Biochemist: The site on this SpoIIAA-like protein from Phyllobacteriaceae mixes greasy side chains with positively charged ones, mostly on helices. A minibinder has to cover the former without leaving the latter stranded.

The target is: MGMADFIPAVRRIETDRPTCYAFELTGRITAADIENLYGLLEGAYELHDKIDLLIRIVDYDHAEWLDVSRKTRIDGRLHALEHVRRCAAVGEPNWTLYAKARLMTVATVDIRHFSAGEESQAWKWLNAHPVDDA

The starting binder is: MESPKEKVLIFLFDLSEYLEKYLEENPNETNEEEIIEALKKKLIELKKYYLEKVEDDKKEEFLELLKKILPKIMPKMIEVIREYLKYKRQ

This is the structural model for those sequences.
């Protein structure tokens, strides 16, 4: 029985820095999951003008990015350009390649990708630590 | 409404999404030049589309912003294409 069958595709990871937000994305990431993630990020932007972000991707299969409404795709990225300072993408190489392509067309967010084995380096770069191990 | 700067950013989002869709729909493509040519054709199409949507008195600003940003972004998109092809070859 796989853990992914019982875990939400988007799970927030608490951090020890109030302006550092972290999320775990597991398996097949639906358009609804992506919309939920953007909603959580909009909440973070309401609290802080600038945030650091870690996105951990586990057992990546596919992300339905292009099935998300155009308004959400545009607004989400415009708001991220305004409010995200650093973004660490942690996960398998194909995810990081696609994330790099989507995020590097505009150079205002410092985006780095890390393999799953390099996650400690991602946390060090963000000067933050996860506080929940569940 | 959307400023010329915002329209340029949305232009770039659409271009990057086109590249993603192209690679997903053409998984056997190994020719870097074919991918770049497709990207350039889409760029021309998007430029025409967004220029038609910009108010007449802001078209010059839109074009000037594009002229400024494209030399910075296109090399990065080409780098992404090369990394993708390297990954596909393993």
């Amino acid at each position: 029985m796989g853990m992914a069958d019982f875990i939400p595709a988007v799970r927030r990871i608490e951090t020890d820095r109030p302006t550092c937000y972290a999320f775990e994305l597991t398996g097949r990431i639906t358009a609804a999951d992506i919309e939920n993630l953007y909603g959580l990020l909009e909440g973070a932007y309401e609290l802080h003008d600038k945030i650091d972000l870690l996105i951990r991707i586990v057992d990546y299969d596919h992300a339905e990015w292009l099935d998300v409404s155009r308004k959400t795709r545009i607004d989400g990225r415009l708001h991220a350009l305004e409010h995200v300072r650093r973004c660490a993408a942690v996960g398998e190489p194909n995810w990081t390649l696609y994330a790099k392509a989507r995020l590097m067309t505009v150079a205002t967010v410092d985006i780095r990708h890390f393999s799953a084995g390099e996650e400690s380096q991602a946390w060090k770069w963000l000067n933050a630590h996860p506080v929940d191990d569940a | 409404m959307e400023s010329p700067k915002e329209k340029v950013l949305i232009f770039l989002f659409d271009l990057s999404e086109y590249l993603e869709k192209y690679l997903e729909e053409n998984p056997n493509e190994t020719n870097e030049e074919e991918i770049i040519e497709a990207l350039k054709k889409k760029l021309i199409e998007l430029k025409k589309y967004y220029l038609e949507k910009v108010e007449d008195d802001k078209k010059e600003e839109f074009l000037e912003l594009l002229k400024k940003i494209l030399p910075k972004i296109m090399p990065k998109m080409i780098e992404v294409i090369r990394e993708y092809l390297k990954y596909k070859r393993q």

Structural biologist: The structures and all effects on binding are computed predictions, not measurements.

Biochemist: The first mutant is E17V+E20P+Y84K. On binder helix 1, Glu17 hydrogen-bonds to target Trp65, packs against Leu66 and forms salt bridges with Arg73 and Arg77, while the binder's Glu20 pairs with target Arg102. Binder Tyr84, on helix 3, grazes target Leu97. Is this expected to improve, impair or maintain binding?

Structural biologist: It is predicted to impair it severely, and no reliable pose emerges. Losing acids and putting proline in a helix could both hurt, but this mutant cannot apportion blame.

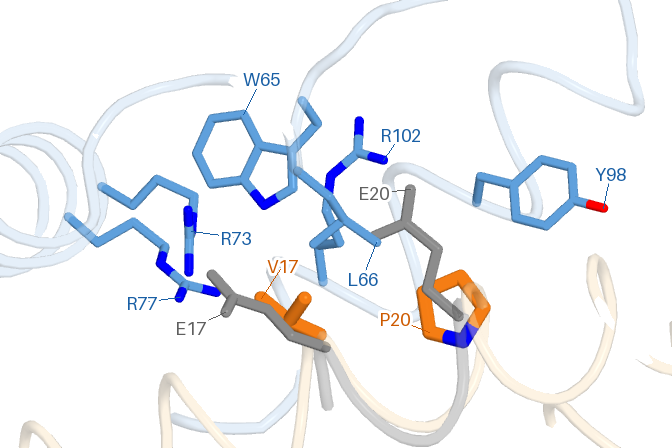
E17V and E20P laid onto the starting pose near target Trp65, Arg73, Arg77 and Arg102, with old side chains gray, new ones orange and target residues blue. Throughout, dashed lines are the polar contacts of just the one model drawn; the description keeps to bonds found in a majority of the models.

Biochemist: Take E17K alone, reversing the charge that faces target Arg73 and Arg77. Is the prediction a stronger binder, a weaker binder or no change?

Structural biologist: A far weaker binder in the prediction, again without a credible pose. The arginines probably repel lysine where they attracted glutamate.

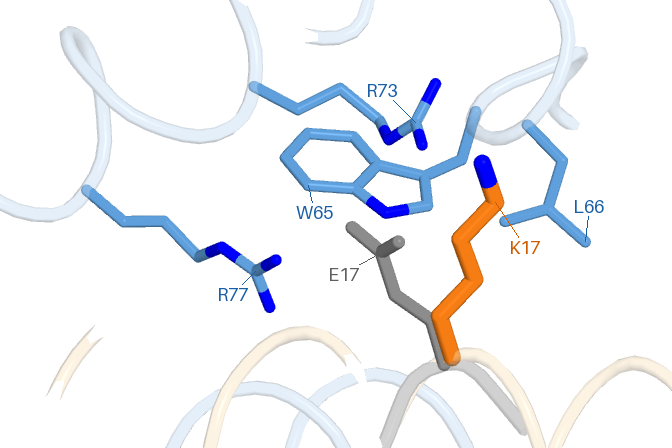
E17K laid onto the starting pose beside target Trp65, Leu66, Arg73 and Arg77.

Biochemist: Binder Lys76, on helix 3, packs against target Met104. Is K76L predicted to bind more weakly than the starting design, or more strongly?

Structural biologist: More strongly, by prediction, so it becomes the current lead. The contacts don't explain why: Leu76 has no stable partner, and binder Glu17 loses its packing against target Arg77.

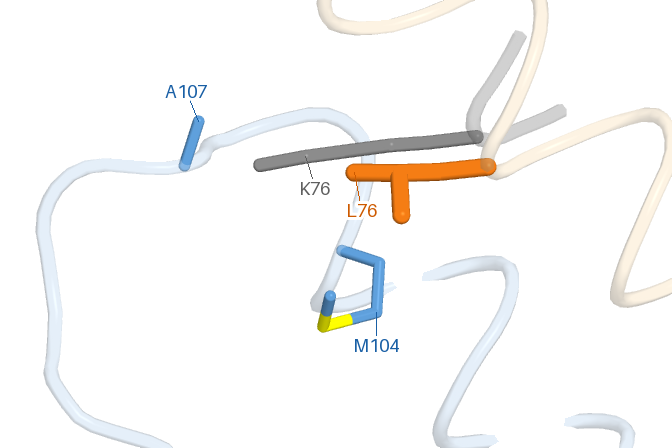
K76L with target Met104 and Ala107.

Biochemist: In this lead, binder Glu20 only brushes target Trp65. True or false: with E20R, it is no longer predicted to bind as well.

Structural biologist: True; predicted binding is far poorer, with no dependable pose. Target Arg102 is nearby, so an added positive charge may be unwelcome.

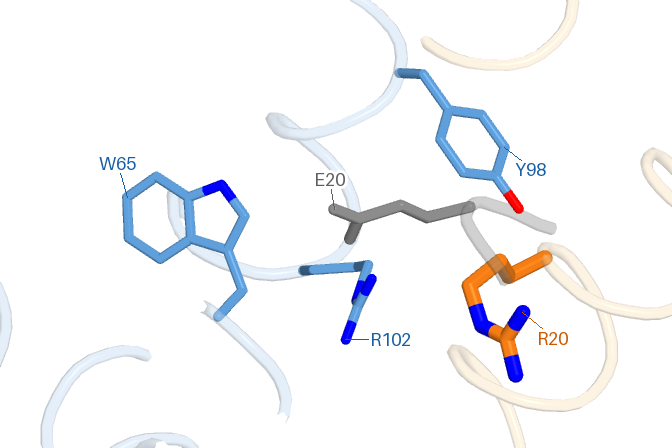
E20R with target Trp65, Tyr98 and Arg102.

Biochemist: Binder Glu2, in the loop before helix 1, has no lasting target contact. What is your estimate for E2Y?

Structural biologist: It is predicted to improve binding, and becomes the current lead. Tyr2 packs against target Ile74 and Leu78 and hydrogen-bonds to Asp75, while binder Glu6 also reaches Leu78. Tyrosine seems suited to this edge, with a ring for the hydrophobic residues and a hydroxyl for the acid.

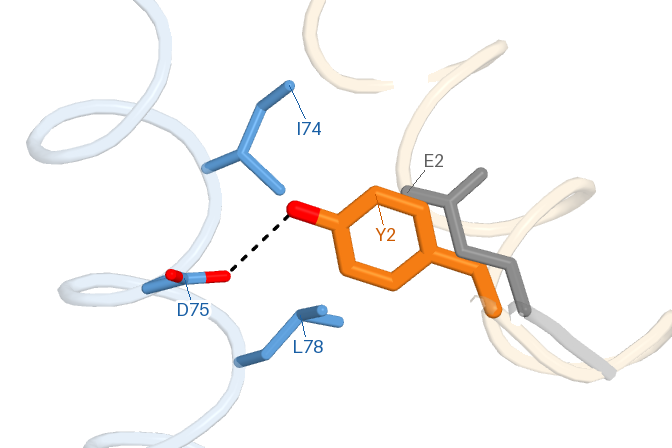
E2Y with target Ile74, Asp75 and Leu78.

Biochemist: L12Q+F13Q+S16V alters helix 1. Binder Leu12 rests on target Thr105, binder Phe13 on target Ile74, Arg77, Leu78 and Leu81, and binder Ser16 hydrogen-bonds to the target's Ala101 backbone. Is modelled binding stronger, weaker or unchanged?

Structural biologist: No real change is predicted, so the lead stays. The pose shifts, and both glutamines hydrogen-bond to target Arg77 and to the target's backbone, while Val16 packs against target Leu103 and Met104. These contacts may offset the loss of the aromatic ring.

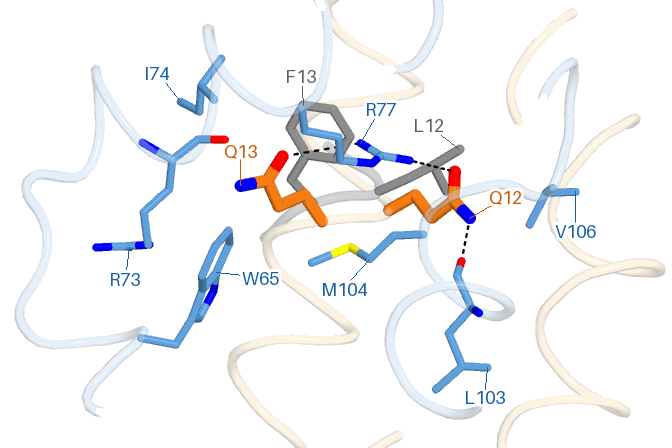
F13Q and L12Q with target Arg73, Ile74, Arg77, Leu103 and Met104.

Biochemist: S16Q+E79D+Y87L also replaces that serine. On helix 3, binder Glu79 has no steady partner, and binder Tyr87 packs against target Pro93 and Asn94, hydrogen-bonding to the latter. Is it expected to be weaker or stronger than the current lead?

Structural biologist: Probably neither; the predictions are roughly equal, and the lead stands. Gln16 packs against target Leu103, Asp79 pairs with target Arg102, and Leu87 just reaches target Trp95. Gains and losses may cancel.

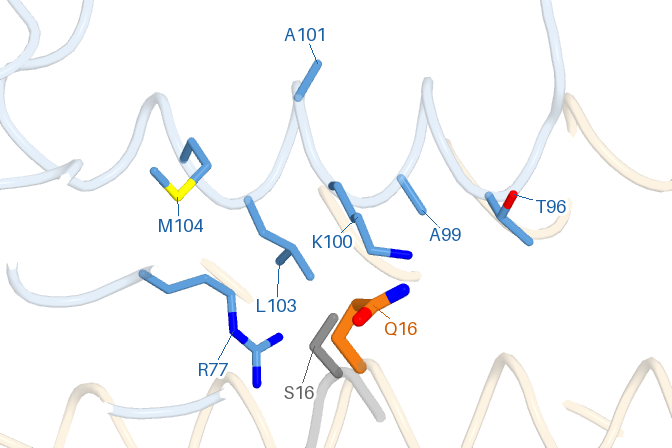
S16Q with target Arg77, Lys100, Ala101, Leu103 and Met104.

Biochemist: Binder Glu6, on helix 1, lies against target Leu78. True or false: E6W is expected to bind less well than the current lead.

Structural biologist: True, according to the prediction. Trp6 still touches Leu78, but the pose shifts. Despite new contacts elsewhere, binder Tyr2 and Phe13 both lose target Ile74. The bulky ring may crowd an edge that is already covered.

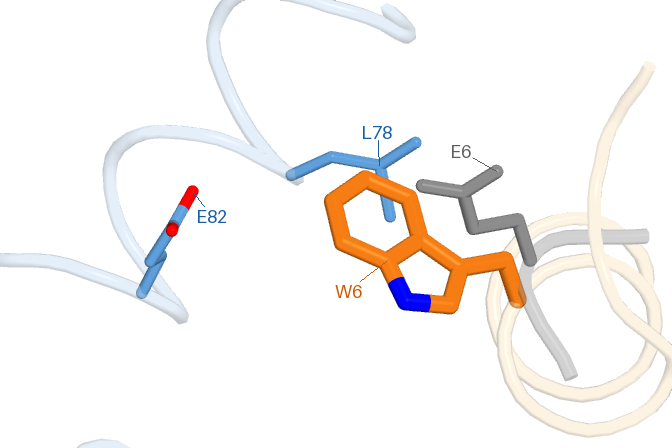
E6W with target Leu78 and Glu82.

Biochemist: Y87E removes the binder ring that meets target Pro93 and Asn94. Does it improve, impair or maintain predicted binding?

Structural biologist: It is expected to maintain binding, and the lead is unchanged. Glu87 only skims target Asn94 and Trp95, which suggests the tyrosine's contacts contribute little.

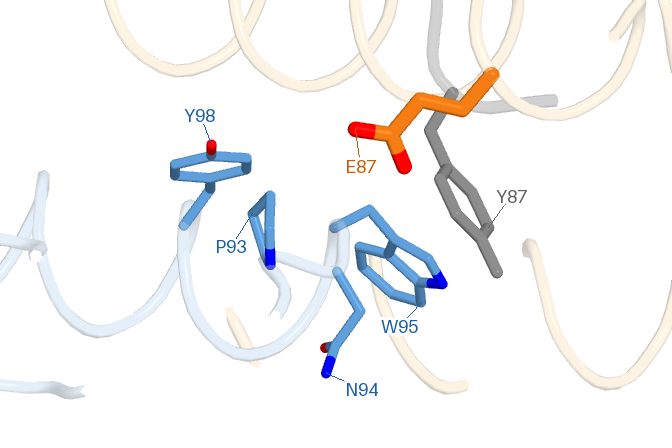
Y87E with target Pro93, Asn94, Trp95 and Tyr98.

Biochemist: E17P replaces the binder glutamate that engages target Trp65, Leu66, Arg73 and Arg77. Where does the prediction fall: stronger, weaker or no change?

Structural biologist: Much weaker in the prediction, with no trustworthy pose. Proline cannot form the salt bridges, and it lacks the backbone NH that a helix uses for hydrogen bonding, so the damage may be twofold.

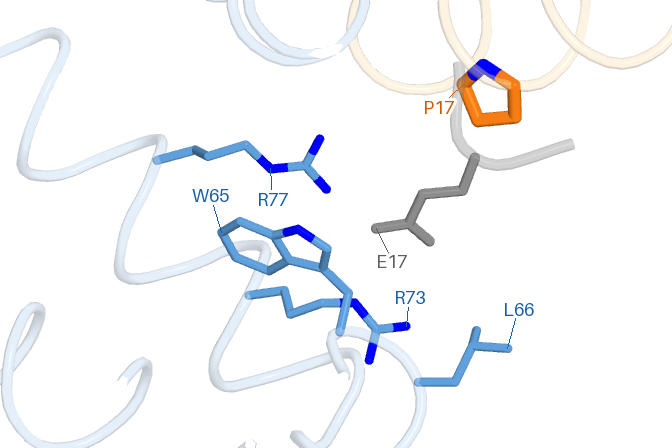
E17P with target Trp65, Leu66, Arg73 and Arg77.

Biochemist: Binder Tyr84 makes only glancing contact with target Leu97. Is Y84R predicted to bind more weakly or more strongly?

Structural biologist: Probably neither; computed binding is about the same, so the lead stays. Arg84 packs against target Trp95, while binder Tyr87 loses its packing on target Asn94. A positive charge appears tolerable at this end of helix 3.

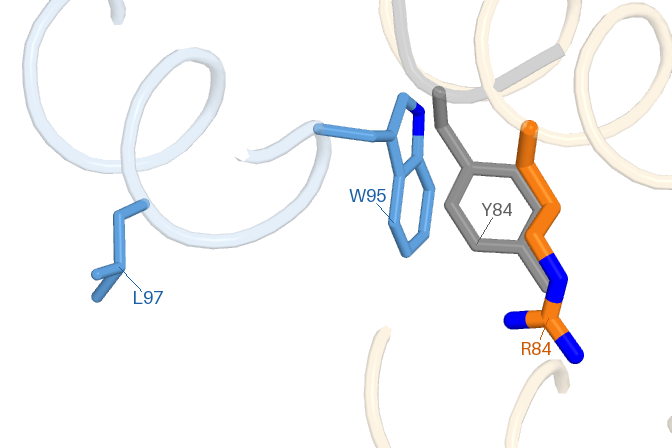
Y84R with target Trp95 and Leu97.

Biochemist: Binder Met77, also on helix 3, has no consistent target contact. True or false: M77L weakens modelled binding.

Structural biologist: False; it is predicted to bind just as well, without displacing the lead. Leu77 packs against target Met104, but this exchange of similar hydrophobic side chains apparently adds little.

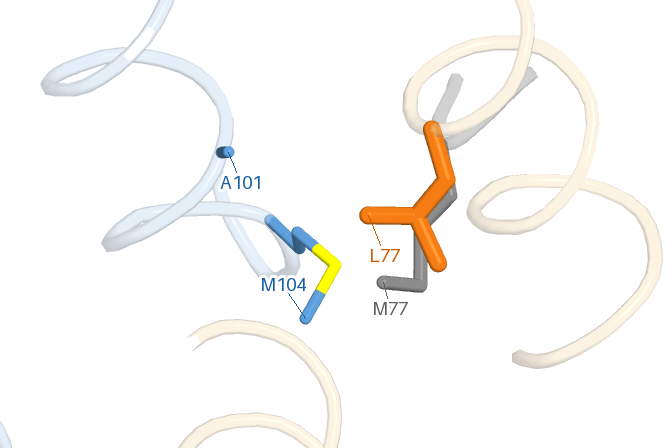
M77L with target Ala101 and Met104.

Biochemist: Consider E17K again, now in the lead carrying E2Y+K76L, where Glu17 still pairs with target Arg73 and Arg77. Your estimate?

Structural biologist: It is predicted to impair binding severely. This time there is a pose, shifted, with Lys17 close to target Arg73, which supports the idea of repulsion. New hydrophobic contacts with target Trp95 and Leu103 do not appear to compensate.

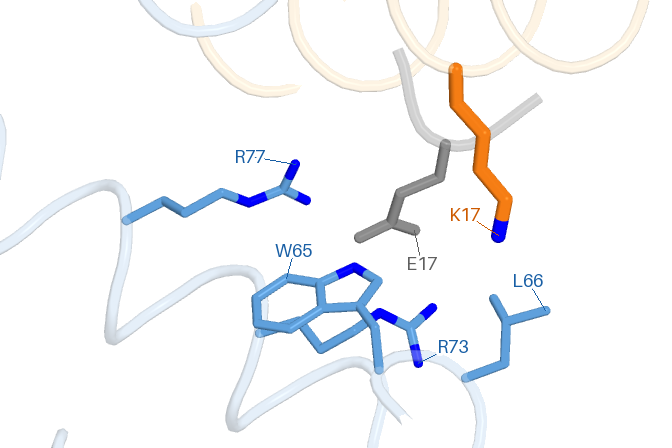
E17K with target Trp65, Leu66, Arg73 and Arg77.

Biochemist: L12F+E17Q+E20A changes the binder leucine on target Thr105, the glutamate at target Arg73 and Arg77, and Glu20, which in this lead pairs with target Arg102. Is computed binding stronger, weaker or unchanged?

Structural biologist: Predicted to be weaker. The pose shifts, Phe12 finds no stable partner, and Gln17 and Ala20 merely graze target Trp65 and Lys100, respectively. The missing salt bridges are a plausible cause, though the mutations are confounded here.

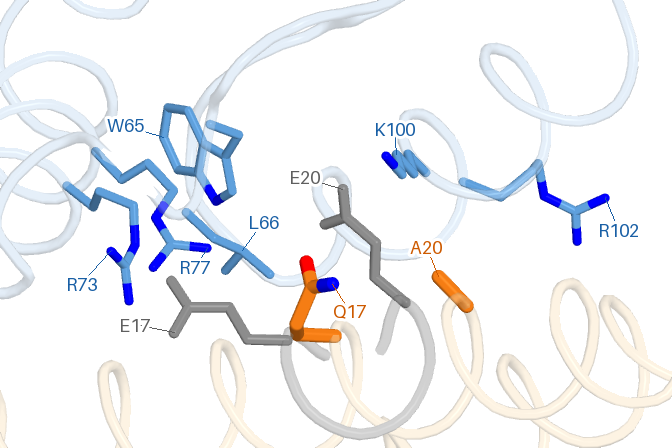
E17Q and E20A with target Trp65, Arg73, Arg77, Lys100 and Arg102.

Biochemist: S16Q+E17R+E79S replaces the binder serine bonded to the target's Ala101 backbone, that same arginine-bound glutamate, and the unengaged Glu79. Is it expected to be weaker or stronger than the current lead?

Structural biologist: Far weaker, by prediction. In a shifted pose, Gln16 hydrogen-bonds to target Arg77 and packs against Lys100 and Leu103, and Ser79 brushes target Arg102. Arg17 sits near target Arg73, making repulsion the chief suspect by analogy with E17K.

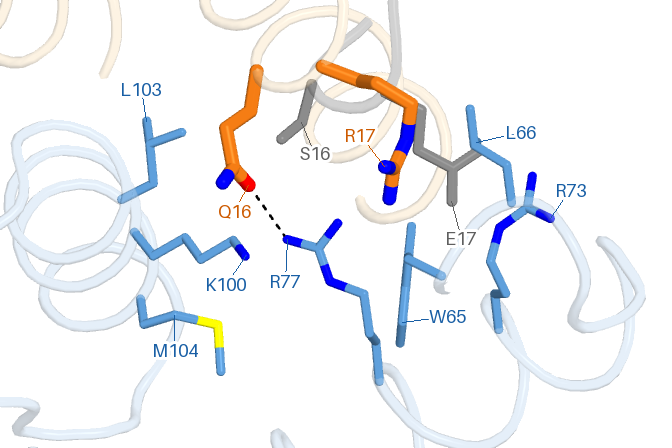
E17R and S16Q with target Trp65, Arg73, Arg77, Lys100 and Leu103.

Biochemist: L12Q alone swaps the binder leucine on target Thr105 for a polar residue. True or false: it no longer matches the current lead.

Structural biologist: False; predicted binding is about equal, and we keep the lead. Gln12 only lightly touches target Met104, Thr105 and Val106, so the leucine's packing seems dispensable.

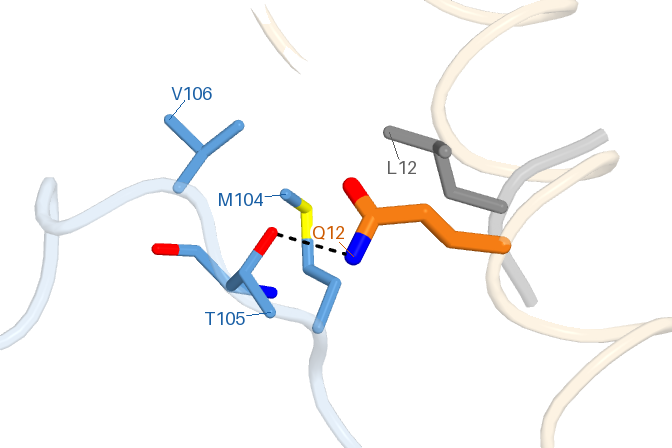
L12Q with target Met104, Thr105 and Val106.

Biochemist: E17Q alone keeps the size of the binder side chain facing target Trp65, Arg73 and Arg77, but removes its charge. Does it improve, impair or maintain modelled binding?

Structural biologist: It is expected to impair binding, though less than lysine does. Gln17 holds no steady contact and the pose shifts. An amide of similar shape is apparently insufficient, which points to the charge itself. This mutation could also account for the predicted decline with L12F+E17Q+E20A.

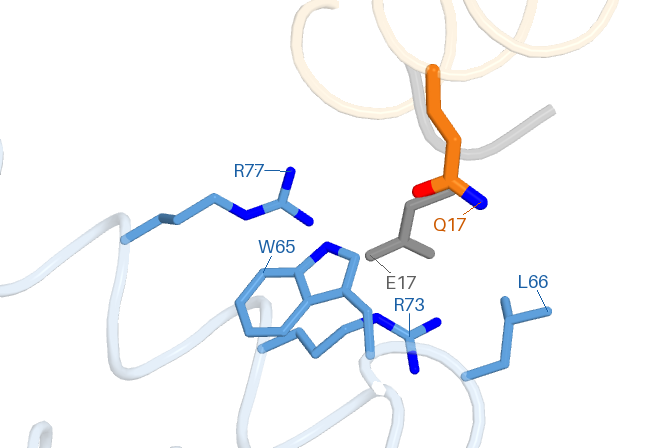
E17Q with target Trp65, Leu66, Arg73 and Arg77.

Biochemist: E17D+L39V+E83F shortens that arginine-bound acid. It also changes binder Leu39 on helix 2 and Glu83 on helix 3, neither in steady contact with the target in this lead. Is the prediction stronger, weaker or no change?

Structural biologist: A stronger binder by prediction, and now the current lead. Asp17 keeps the hydrogen bond to target Trp65 and the salt bridges to Arg73 and Arg77. Val39 has no stable target contact, while Phe83 packs against target Trp95 and Tyr98. The pose shifts, bringing binder Leu12 onto target Val106 and binder Glu20 onto target Trp65 and Leu66, away from Arg102. Aromatic packing with the charge preserved is a reasonable explanation, but no single mutation can be credited.

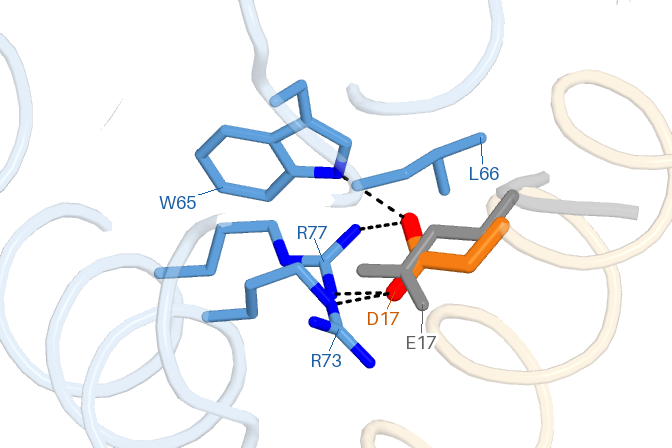
E17D with target Trp65, Leu66, Arg73 and Arg77.

Biochemist: Binder Tyr84 now packs against target Trp95. Is Y84L predicted to bind more weakly or more strongly?

Structural biologist: Probably neither; the predictions are roughly level, so the lead holds. Leu84 has no lasting contact, and binder Leu12 loses target Val106. As with Y84R, this position seems to matter little.

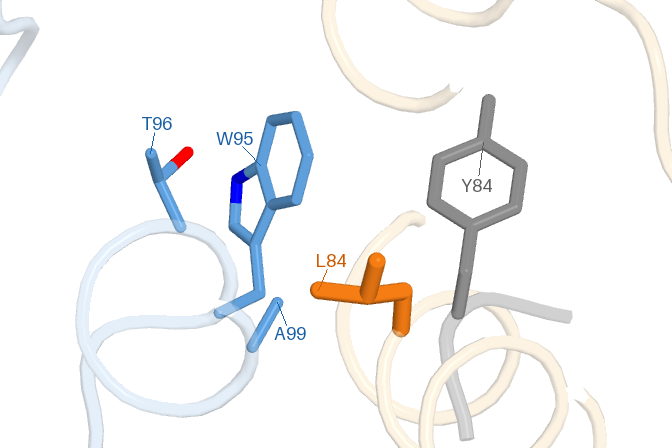
Y84L with target Trp95, Thr96 and Ala99.

Biochemist: Which design is best overall?

Structural biologist: The one carrying E2Y+E17D+L39V+K76L+E83F. It is predicted to bind far better than the start, with a confidently modelled interface.

Its sequence is: MYSPKEKVLIFLFDLSDYLEKYLEENPNETNEEEIIEAVKKKLIELKKYYLEKVEDDKKEEFLELLKKILPKIMPLMIEVIRFYLKYKRQ

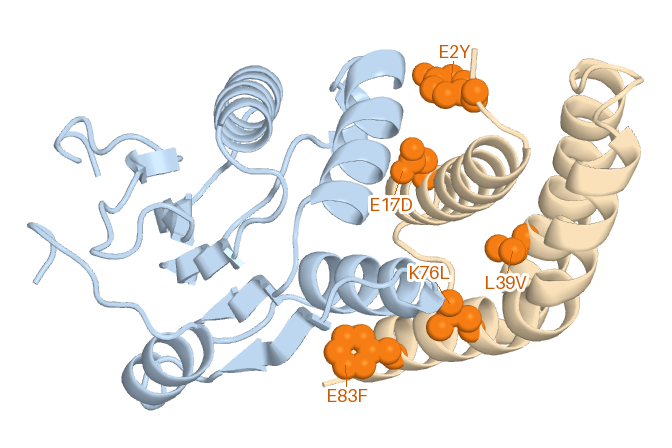
The final complex, with the target pale blue, the binder pale orange and side chains that differ from the start as orange spheres.

Biochemist: So what does this target want from a binder?

Structural biologist: Above all, the predictions favor an acid at binder position 17, either glutamate or aspartate, facing target Trp65, Arg73 and Arg77. Binder Asp14 and Glu20 add salt bridges to target Arg70 and Lys100 in the final model.

They also favor tyrosine at binder position 2, which joins Leu9, Ile10 and Phe13 over the target's hydrophobic patch of Ile74, Leu78 and Leu81. On helix 3, leucine is preferred to lysine at 76, for unclear reasons, and Phe83 covers target Trp95 and Tyr98, though its benefit is never isolated. Binder positions 12, 77, 84 and 87 tolerate the substitutions tried.

The predictions argue against tryptophan at binder position 6, proline or a neutral amide at 17, and positive charge at 17 or 20, where helix 1 faces the target's arginines.